Designing a minibinder against a RidA family protein

The starting design is a helical minibinder that lays its first and third helices across the beta strands of its target, a RidA family protein from Comamonadaceae. All structures and binding effects described here are predicted by computation, and none has been measured.

The target sequence: MFVSGATAGTAAPYDTAQQTRIVFDKILARLAEHGATRDDIRKLTVFLTDIREYALFSEVRNQLFADSPAPPASSAVEARLGSASVRVEIEAIAVRLGG

The starting design: SIDEEIAARALELEKRLLRAIMRGEEVDEAALEEFLRLEVEYYRRMIEKGRKDKAFKAYLNVVGVAESFRARGQSELADRLLRSLSRKLERIRQ

Modelled complex:
């Protein structure tokens, strides 16, 4: 299951940590529609307007997965995003393994 | 170690490919081929060591790049990458 790039939207706060929280909420809502949870996420691909803000993203990610037995792998890269106000975009691969 | 070197080089290529597609730049086919080669080699080495968890992560790295390409209008490239991945992994499982 692939969740294509999610952003907080162009009206979102100019705050990478807050945008990350909004984006994860969107991803989790999409997973829930298919009966999946954060524990099914295996890979995150993260695009940051400014890679120097990685810690703002990673702190939110770490809080979300703090008690997860198998947190996802993450790849983060700097990229221009669709609007000047958008600080982060996240894509997710969720896998529900049999057994 | 050799495994760490393979993973580090593959990660560098992953980031390069992702930056290119996000910038709307032409994908460097040689870099894509090398990325696939390294992730498949890492997969093979991890299978041989009984580390199915790490092998799966290498598989997901390639799938992630392919799906990022698809999301940005490069569906044929994504399909080619995934078909190549599938063929290479089948040979490892034989």

From the binder's first helix, Leu18 and Met22 cover the target's Phe47, while Lys15 and Arg19 lie against its Val77. The third helix reaches the target's Arg42, Glu89, Glu91 and Ile93. The target's Lys43 is held from both sides, by a salt bridge from Glu14 and a hydrogen bond from Asn61. Each candidate mutates the current lead, the best binder so far, and is compared with it.

What happens if we change arginine 19 to methionine, methionine 22 to tyrosine and arginine 72 to lysine? On the target, Arg19 touches Val77, Met22 touches Phe47 and Ala79, and Arg72 forms salt bridges with Glu89 and Glu91. The candidate underperforms badly in silico. Met19 keeps Val77, and Tyr22 hydrogen-bonds to both glutamates, but Lys72 makes no lasting contact. The new hydrogen bonds may be poor compensation for the lost salt bridges.

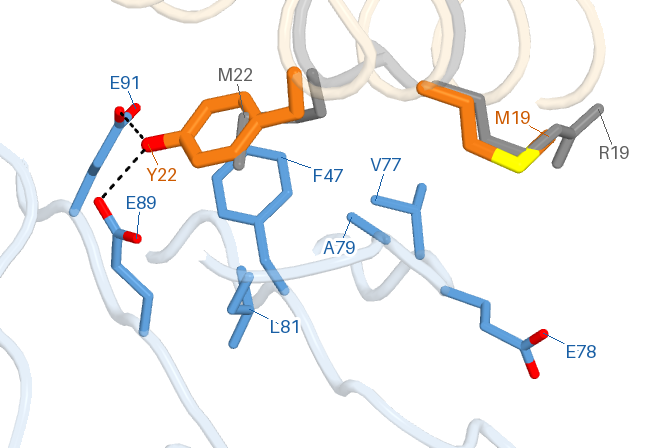
Methionine 22 to tyrosine and arginine 19 to methionine near the target's Phe47, Val77 and Glu89, with old side chains gray, new ones orange and target residues blue. Throughout, dashed lines are the polar contacts of just the one model drawn; only those that persist from model to model count as bonds in the text.

How about glutamate 14 to histidine, glutamate 67 to tryptophan and serine 68 to glutamine? Glu14 engages the target's Lys43 and Ser75, Glu67 rests on its Phe2, and Ser68 hydrogen-bonds to its Glu91. The calculation strongly disfavors this set. No reliable binding arrangement emerges, so losing the charge at position 14 is only one possible cause.

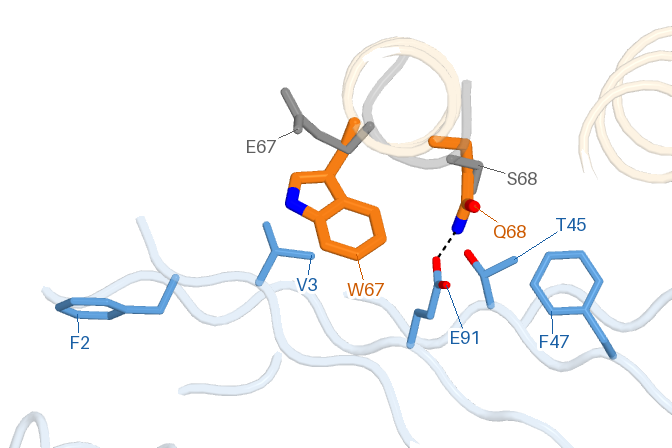
Serine 68 to glutamine and glutamate 67 to tryptophan beside the target's Phe2, Phe47 and Glu91.

Suppose we try leucine 18 to tryptophan, phenylalanine 56 to isoleucine and glycine 64 to histidine? Leu18 sits on the target's Thr45 and Phe47, Phe56 meets its Val95, and Gly64 grazes its Ile93. This candidate underperforms by a wide margin, and its placement is uncertain. The large rings at 18 and 64 may crowd the space between helices and sheet.

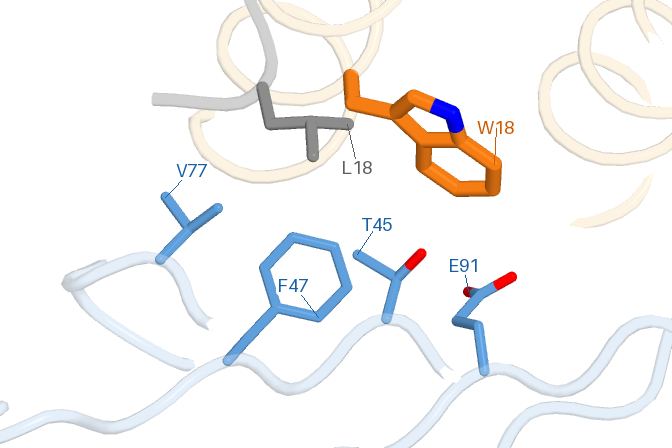
Leucine 18 to tryptophan among the target's Thr45, Phe47 and Val77.

What do glutamate 14 to arginine and valine 63 to isoleucine do? Glu14 pairs with the target's Lys43, and Val63 leans on its Ile93. Together they are heavily disfavored, and the model cannot settle on a complex. Facing a lysine with an arginine seems likelier to hurt than enlarging a valine, though neither mutation is tested alone.

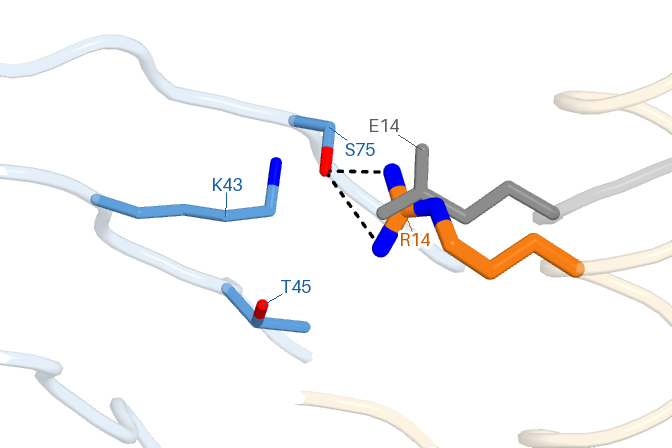
Glutamate 14 to arginine near the target's Lys43, Thr45 and Ser75.

Now consider leucine 11 to glutamate, lysine 15 to glutamate and glutamate 67 to aspartate: how do they fare? The original residues brush the target's Ser75, lie on its Val77 and touch its Phe2, respectively. The candidate greatly underperforms the current lead. Glu11 has no stable partner, but Glu15 and Asp67 keep the old ones, so the contacts do little to explain the drop.

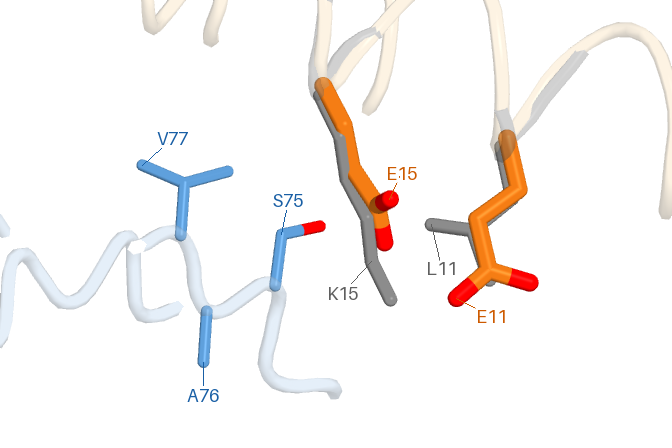
Lysine 15 to glutamate and leucine 11 to glutamate alongside the target's Ser75, Ala76 and Val77.

And methionine 22 to glutamate with valine 63 to isoleucine? Both original side chains make nonpolar contacts, Met22 with the target's Phe47 and Ala79, and Val63 with its Ile93. The pair is sharply disfavored and yields no trustworthy docking. A carboxylate probably suits that greasy patch poorly, since burying a charge means stripping away its water.

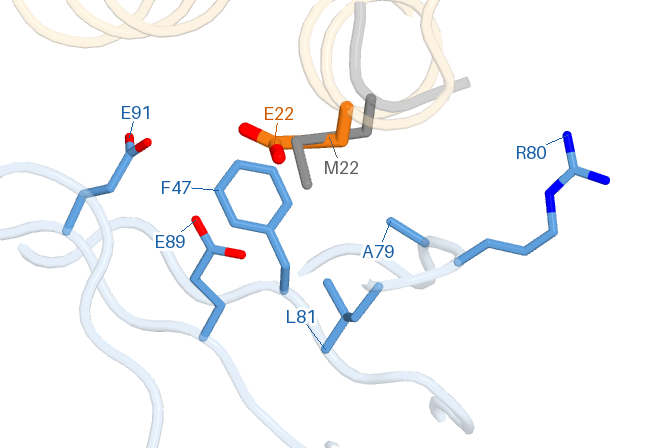
Methionine 22 to glutamate, overlaid on the earlier design's pose, near the target's Phe47, Ala79 and Glu89.

What follows from glycine 64 to alanine and serine 68 to isoleucine? Gly64 only skims the target's Ile93, and Ser68 offers a hydrogen bond to its Glu91. This candidate outperforms in silico and becomes the current lead, carrying both mutations forward. Ala64 nestles against the target's Lys43, and Ile68 spreads over its Phe2, Thr45, Phe47 and Glu91, although the binder's Leu18 lets go of Thr45. The pair plausibly fills spare room, and alanine also stabilizes a helix better than glycine.

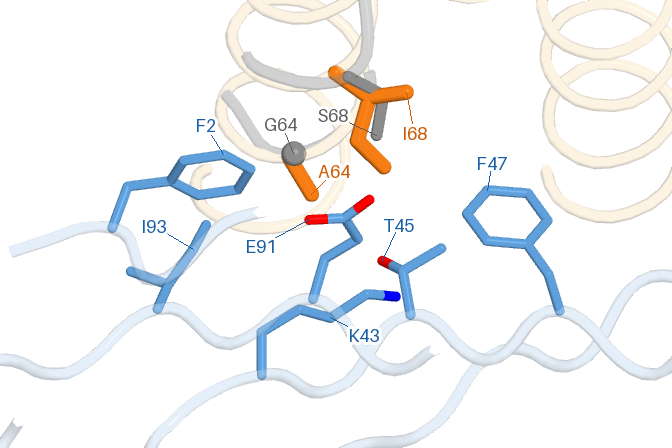
Serine 68 to isoleucine and glycine 64 to alanine facing the target's Lys43, Thr45, Phe47 and Glu91.

Where do glutamate 14 to lysine and leucine 81 to tyrosine take us? Glu14 still holds the target's Lys43 and Ser75, while the binder's Leu81, in its fourth helix, has no regular partner on the target. The result is a large underperformance. Lys14 keeps the hydrogen bond to Ser75 but puts a positive charge beside Lys43, and the binder's Lys15 loses the target's Val77. Tyr81 stays out of the interface, so repulsion replacing a salt bridge is the likelier cause.

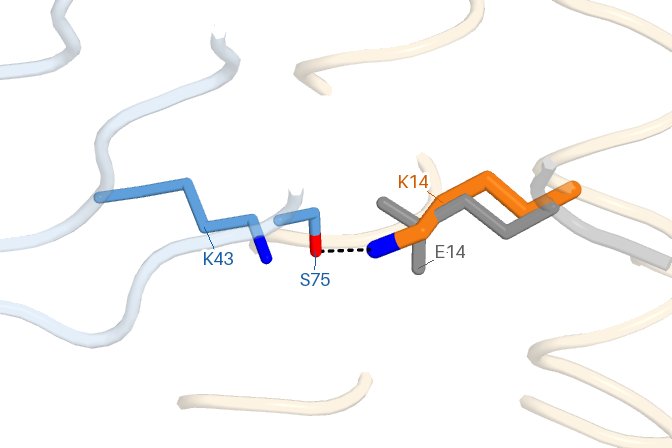
Glutamate 14 to lysine next to the target's Lys43 and Ser75.

What about leucine 60 to glycine and glutamate 67 to arginine? Leu60 lies along the target's Arg42, and Glu67 sits by the start of the target chain. The calculation disfavors them severely and finds no dependable pose. Glycine removes a packing side chain and may loosen the helix, but the arginine could contribute too.

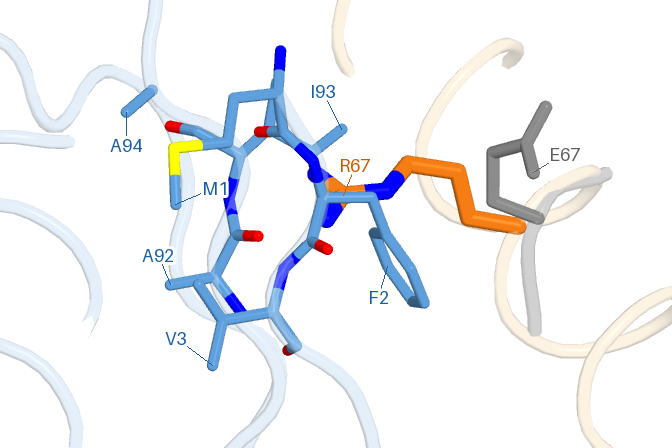
Glutamate 67 to arginine, superimposed on the earlier design's pose, near the target's Met1, Phe2, Val3 and Ile93.

How does the binder respond to phenylalanine 56 to glutamate and alanine 71 to arginine? Phe56 rests on the target's Val95, and Ala71 just reaches its Ser4. The calculation favors this candidate, and both mutations pass into the current lead. Glu56 forms a salt bridge with the target's Arg42, and Arg71 lies against its Glu91 and forms another, while the binder's Ile68 slips off Thr45. Matching charges at both ends of the helix is the likely benefit, though we cannot divide the credit.

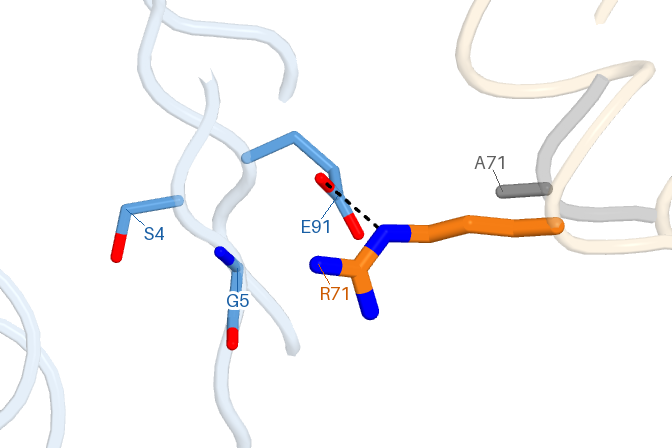
Alanine 71 to arginine near the target's Ser4, Gly5 and Glu91.

Next, what of leucine 18 to valine and glutamate 56 to histidine? Leu18 touches the target's Phe47, and Glu56 pairs with its Arg42. This candidate falls far short, underperforming with no credible pose. Valine may be too short to reach the ring, and histidine cannot supply a negative charge.

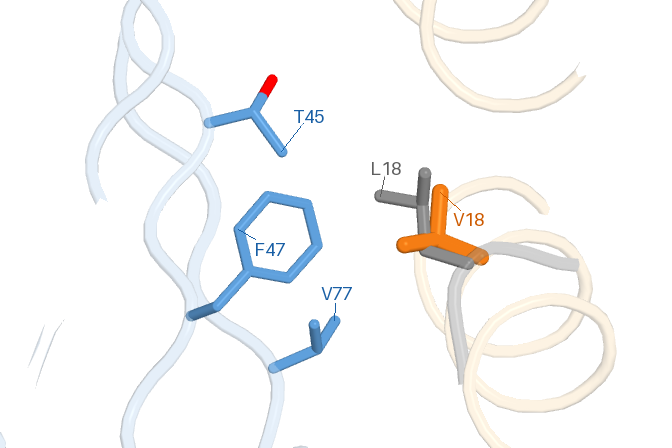
Leucine 18 to valine opposite the target's Thr45, Phe47 and Val77.

What if lysine 15 to glutamate is combined with methionine 22 to glutamate? Lys15 lies across the target's Val77, and Met22 across its Phe47 and Ala79. The combination is strongly disfavored, and the binder's position is left unresolved. Added acids may fit badly on a nonpolar patch bordered by the target's own Glu78 and Glu89.

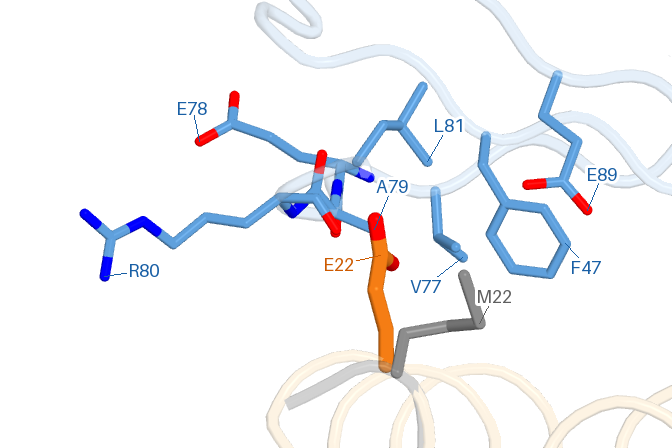
Methionine 22 to glutamate, placed on the earlier design's pose, near the target's Phe47, Glu78, Ala79 and Glu89.

How do leucine 60 to isoleucine and alanine 64 to asparagine compare? Leu60 contacts the target's Arg42, and Ala64 its Lys43. The candidate underperforms the current lead. Both new residues touch the target's Lys43 and Ile93, Ile60 retains Arg42, Asn64 hydrogen-bonds to Thr45, and the binder's Ile68 regains Thr45. However, Leu18 loses the target's Phe47 and Val63 loses its Ile93, suggesting that the new contacts displace more useful ones.

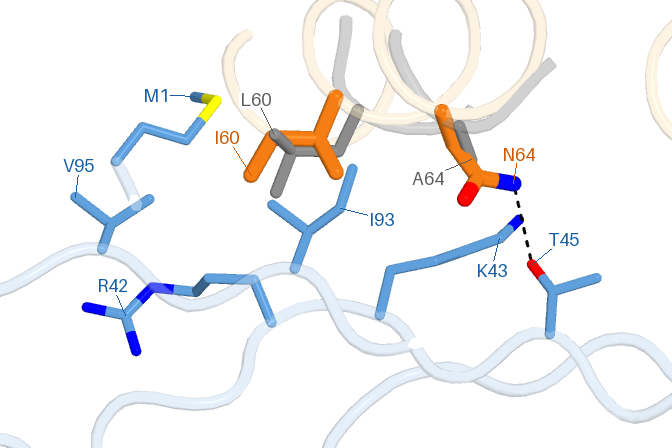
Leucine 60 to isoleucine and alanine 64 to asparagine by the target's Arg42, Lys43, Thr45 and Ile93.

What comes of methionine 22 to isoleucine, leucine 60 to glutamate and arginine 71 to lysine? On the target, Met22 covers Phe47 and Ala79, Leu60 flanks Arg42, and Arg71 pairs with Glu91. The calculation disfavors the trio by a large margin. With no convincing model of the complex, we cannot tell which change matters most.

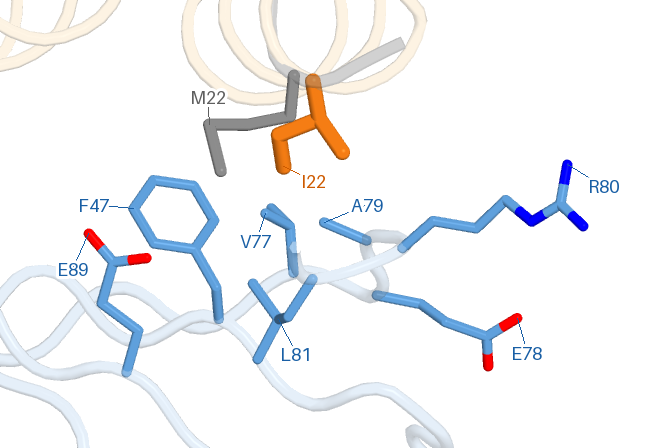
Methionine 22 to isoleucine, laid over the earlier design's pose, near the target's Phe47, Val77 and Ala79.

Take glutamate 56 to alanine, glutamate 67 to isoleucine and isoleucine 68 to histidine: what changes? Glu56 bridges to the target's Arg42, Glu67 now touches its Val3, and Ile68 meets its Phe47 and Glu91. This set underperforms in silico. His68 keeps the same neighbors, and Ile67 adds the target's Ile93 as the binder's Val63 loses it. Ala56 leaves the interface, so the missing salt bridge is a reasonable suspect.

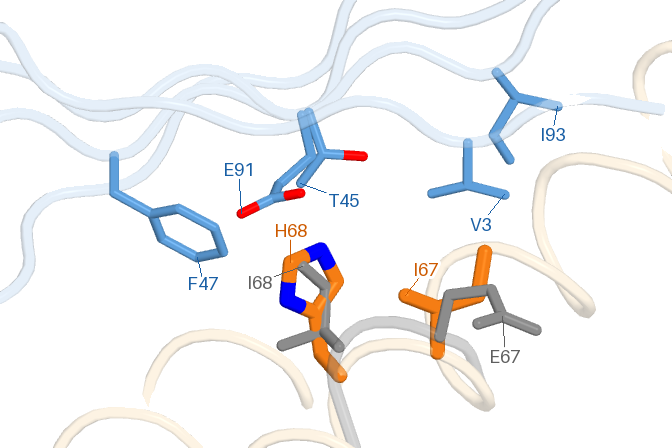
Isoleucine 68 to histidine and glutamate 67 to isoleucine near the target's Val3, Phe47, Glu91 and Ile93.

And if we pair methionine 22 to glutamate with arginine 71 to leucine? Met22 sits on the target's Phe47 and Ala79, and Arg71 is salt-bridged to its Glu91. The candidate is deeply disfavored, with no well-defined binding mode. Each mutation seems mismatched, one bringing charge to a nonpolar patch and the other removing it from an ion pair.

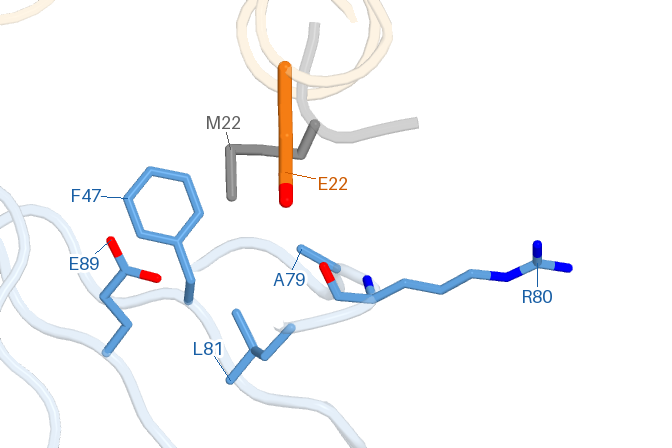
Methionine 22 to glutamate near the target's Phe47, Ala79, Leu81 and Glu89.

What is the effect of leucine 11 to glutamine, arginine 16 to glutamate and isoleucine 68 to arginine? Leu11 grazes the target's Ser75, Arg16 has no persistent partner, and Ile68 touches the target's Phe47 and Glu91. The candidate outperforms the current lead and replaces it, keeping all three mutations. Gln11 only brushes the target's Ser74 and Ser75, and Glu16 stays clear. Arg68 still lies against Phe47 and adds salt bridges to Glu89 and Glu91. It is the probable source of the gain, though it is not tested alone.

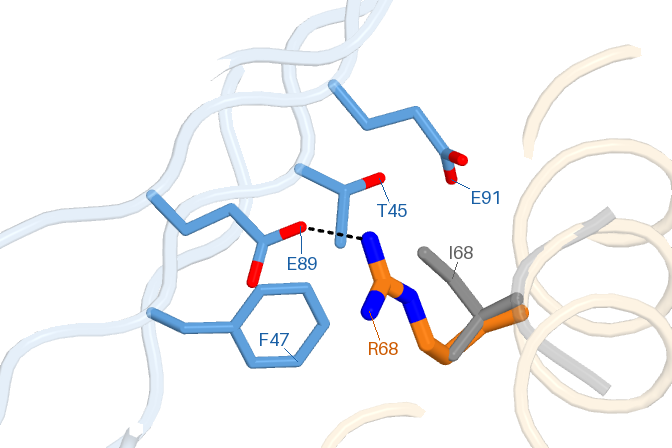
Isoleucine 68 to arginine among the target's Thr45, Phe47, Glu89 and Glu91.

This candidate is the best overall. It far outperforms the starting design in silico, with a confidently predicted interface, and it carries Gln11, Glu16, Glu56, Ala64, Arg68 and Arg71.

The final design: SIDEEIAARAQELEKELLRAIMRGEEVDEAALEEFLRLEVEYYRRMIEKGRKDKAEKAYLNVVAVAERFRRRGQSELADRLLRSLSRKLERIRQ

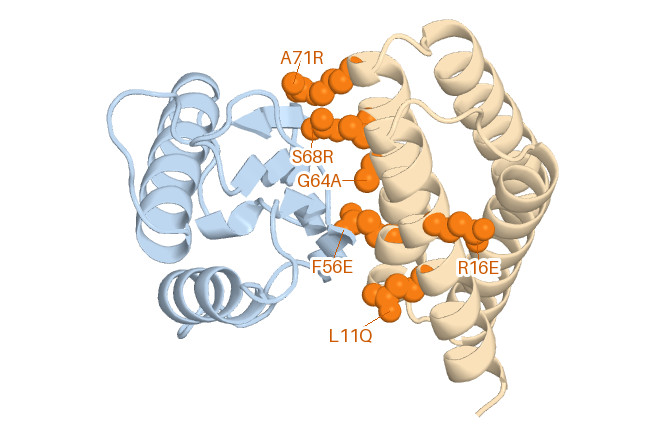
The whole final complex, with the target pale blue, the binder pale orange and side chains that differ from the start as orange spheres.

So what does this target want from a binder? The predictions favor nonpolar packing flanked by matched charges, bearing in mind that every candidate changed several residues together. On the first helix, they favor Leu18 and Met22 over the target's Phe47, the long chains of Lys15 and Arg19 along its Val77, and Glu14 against its Lys43. On the third helix, they favor Glu56 and Leu60 at the target's Arg42, Asn61 and a small Ala64 at its Lys43, Val63 on its Ile93, and arginines at 68 and 71 facing the acidic patch of Glu89 and Glu91.

The calculations argue against a positive charge at binder position 14, acids at 15 or 22, replacing leucine at 18 or 60, and anything larger than alanine at 64. They also disfavor candidates that surrender an established salt bridge or gain new contacts at the expense of the packing on the target's Phe47 and Ile93.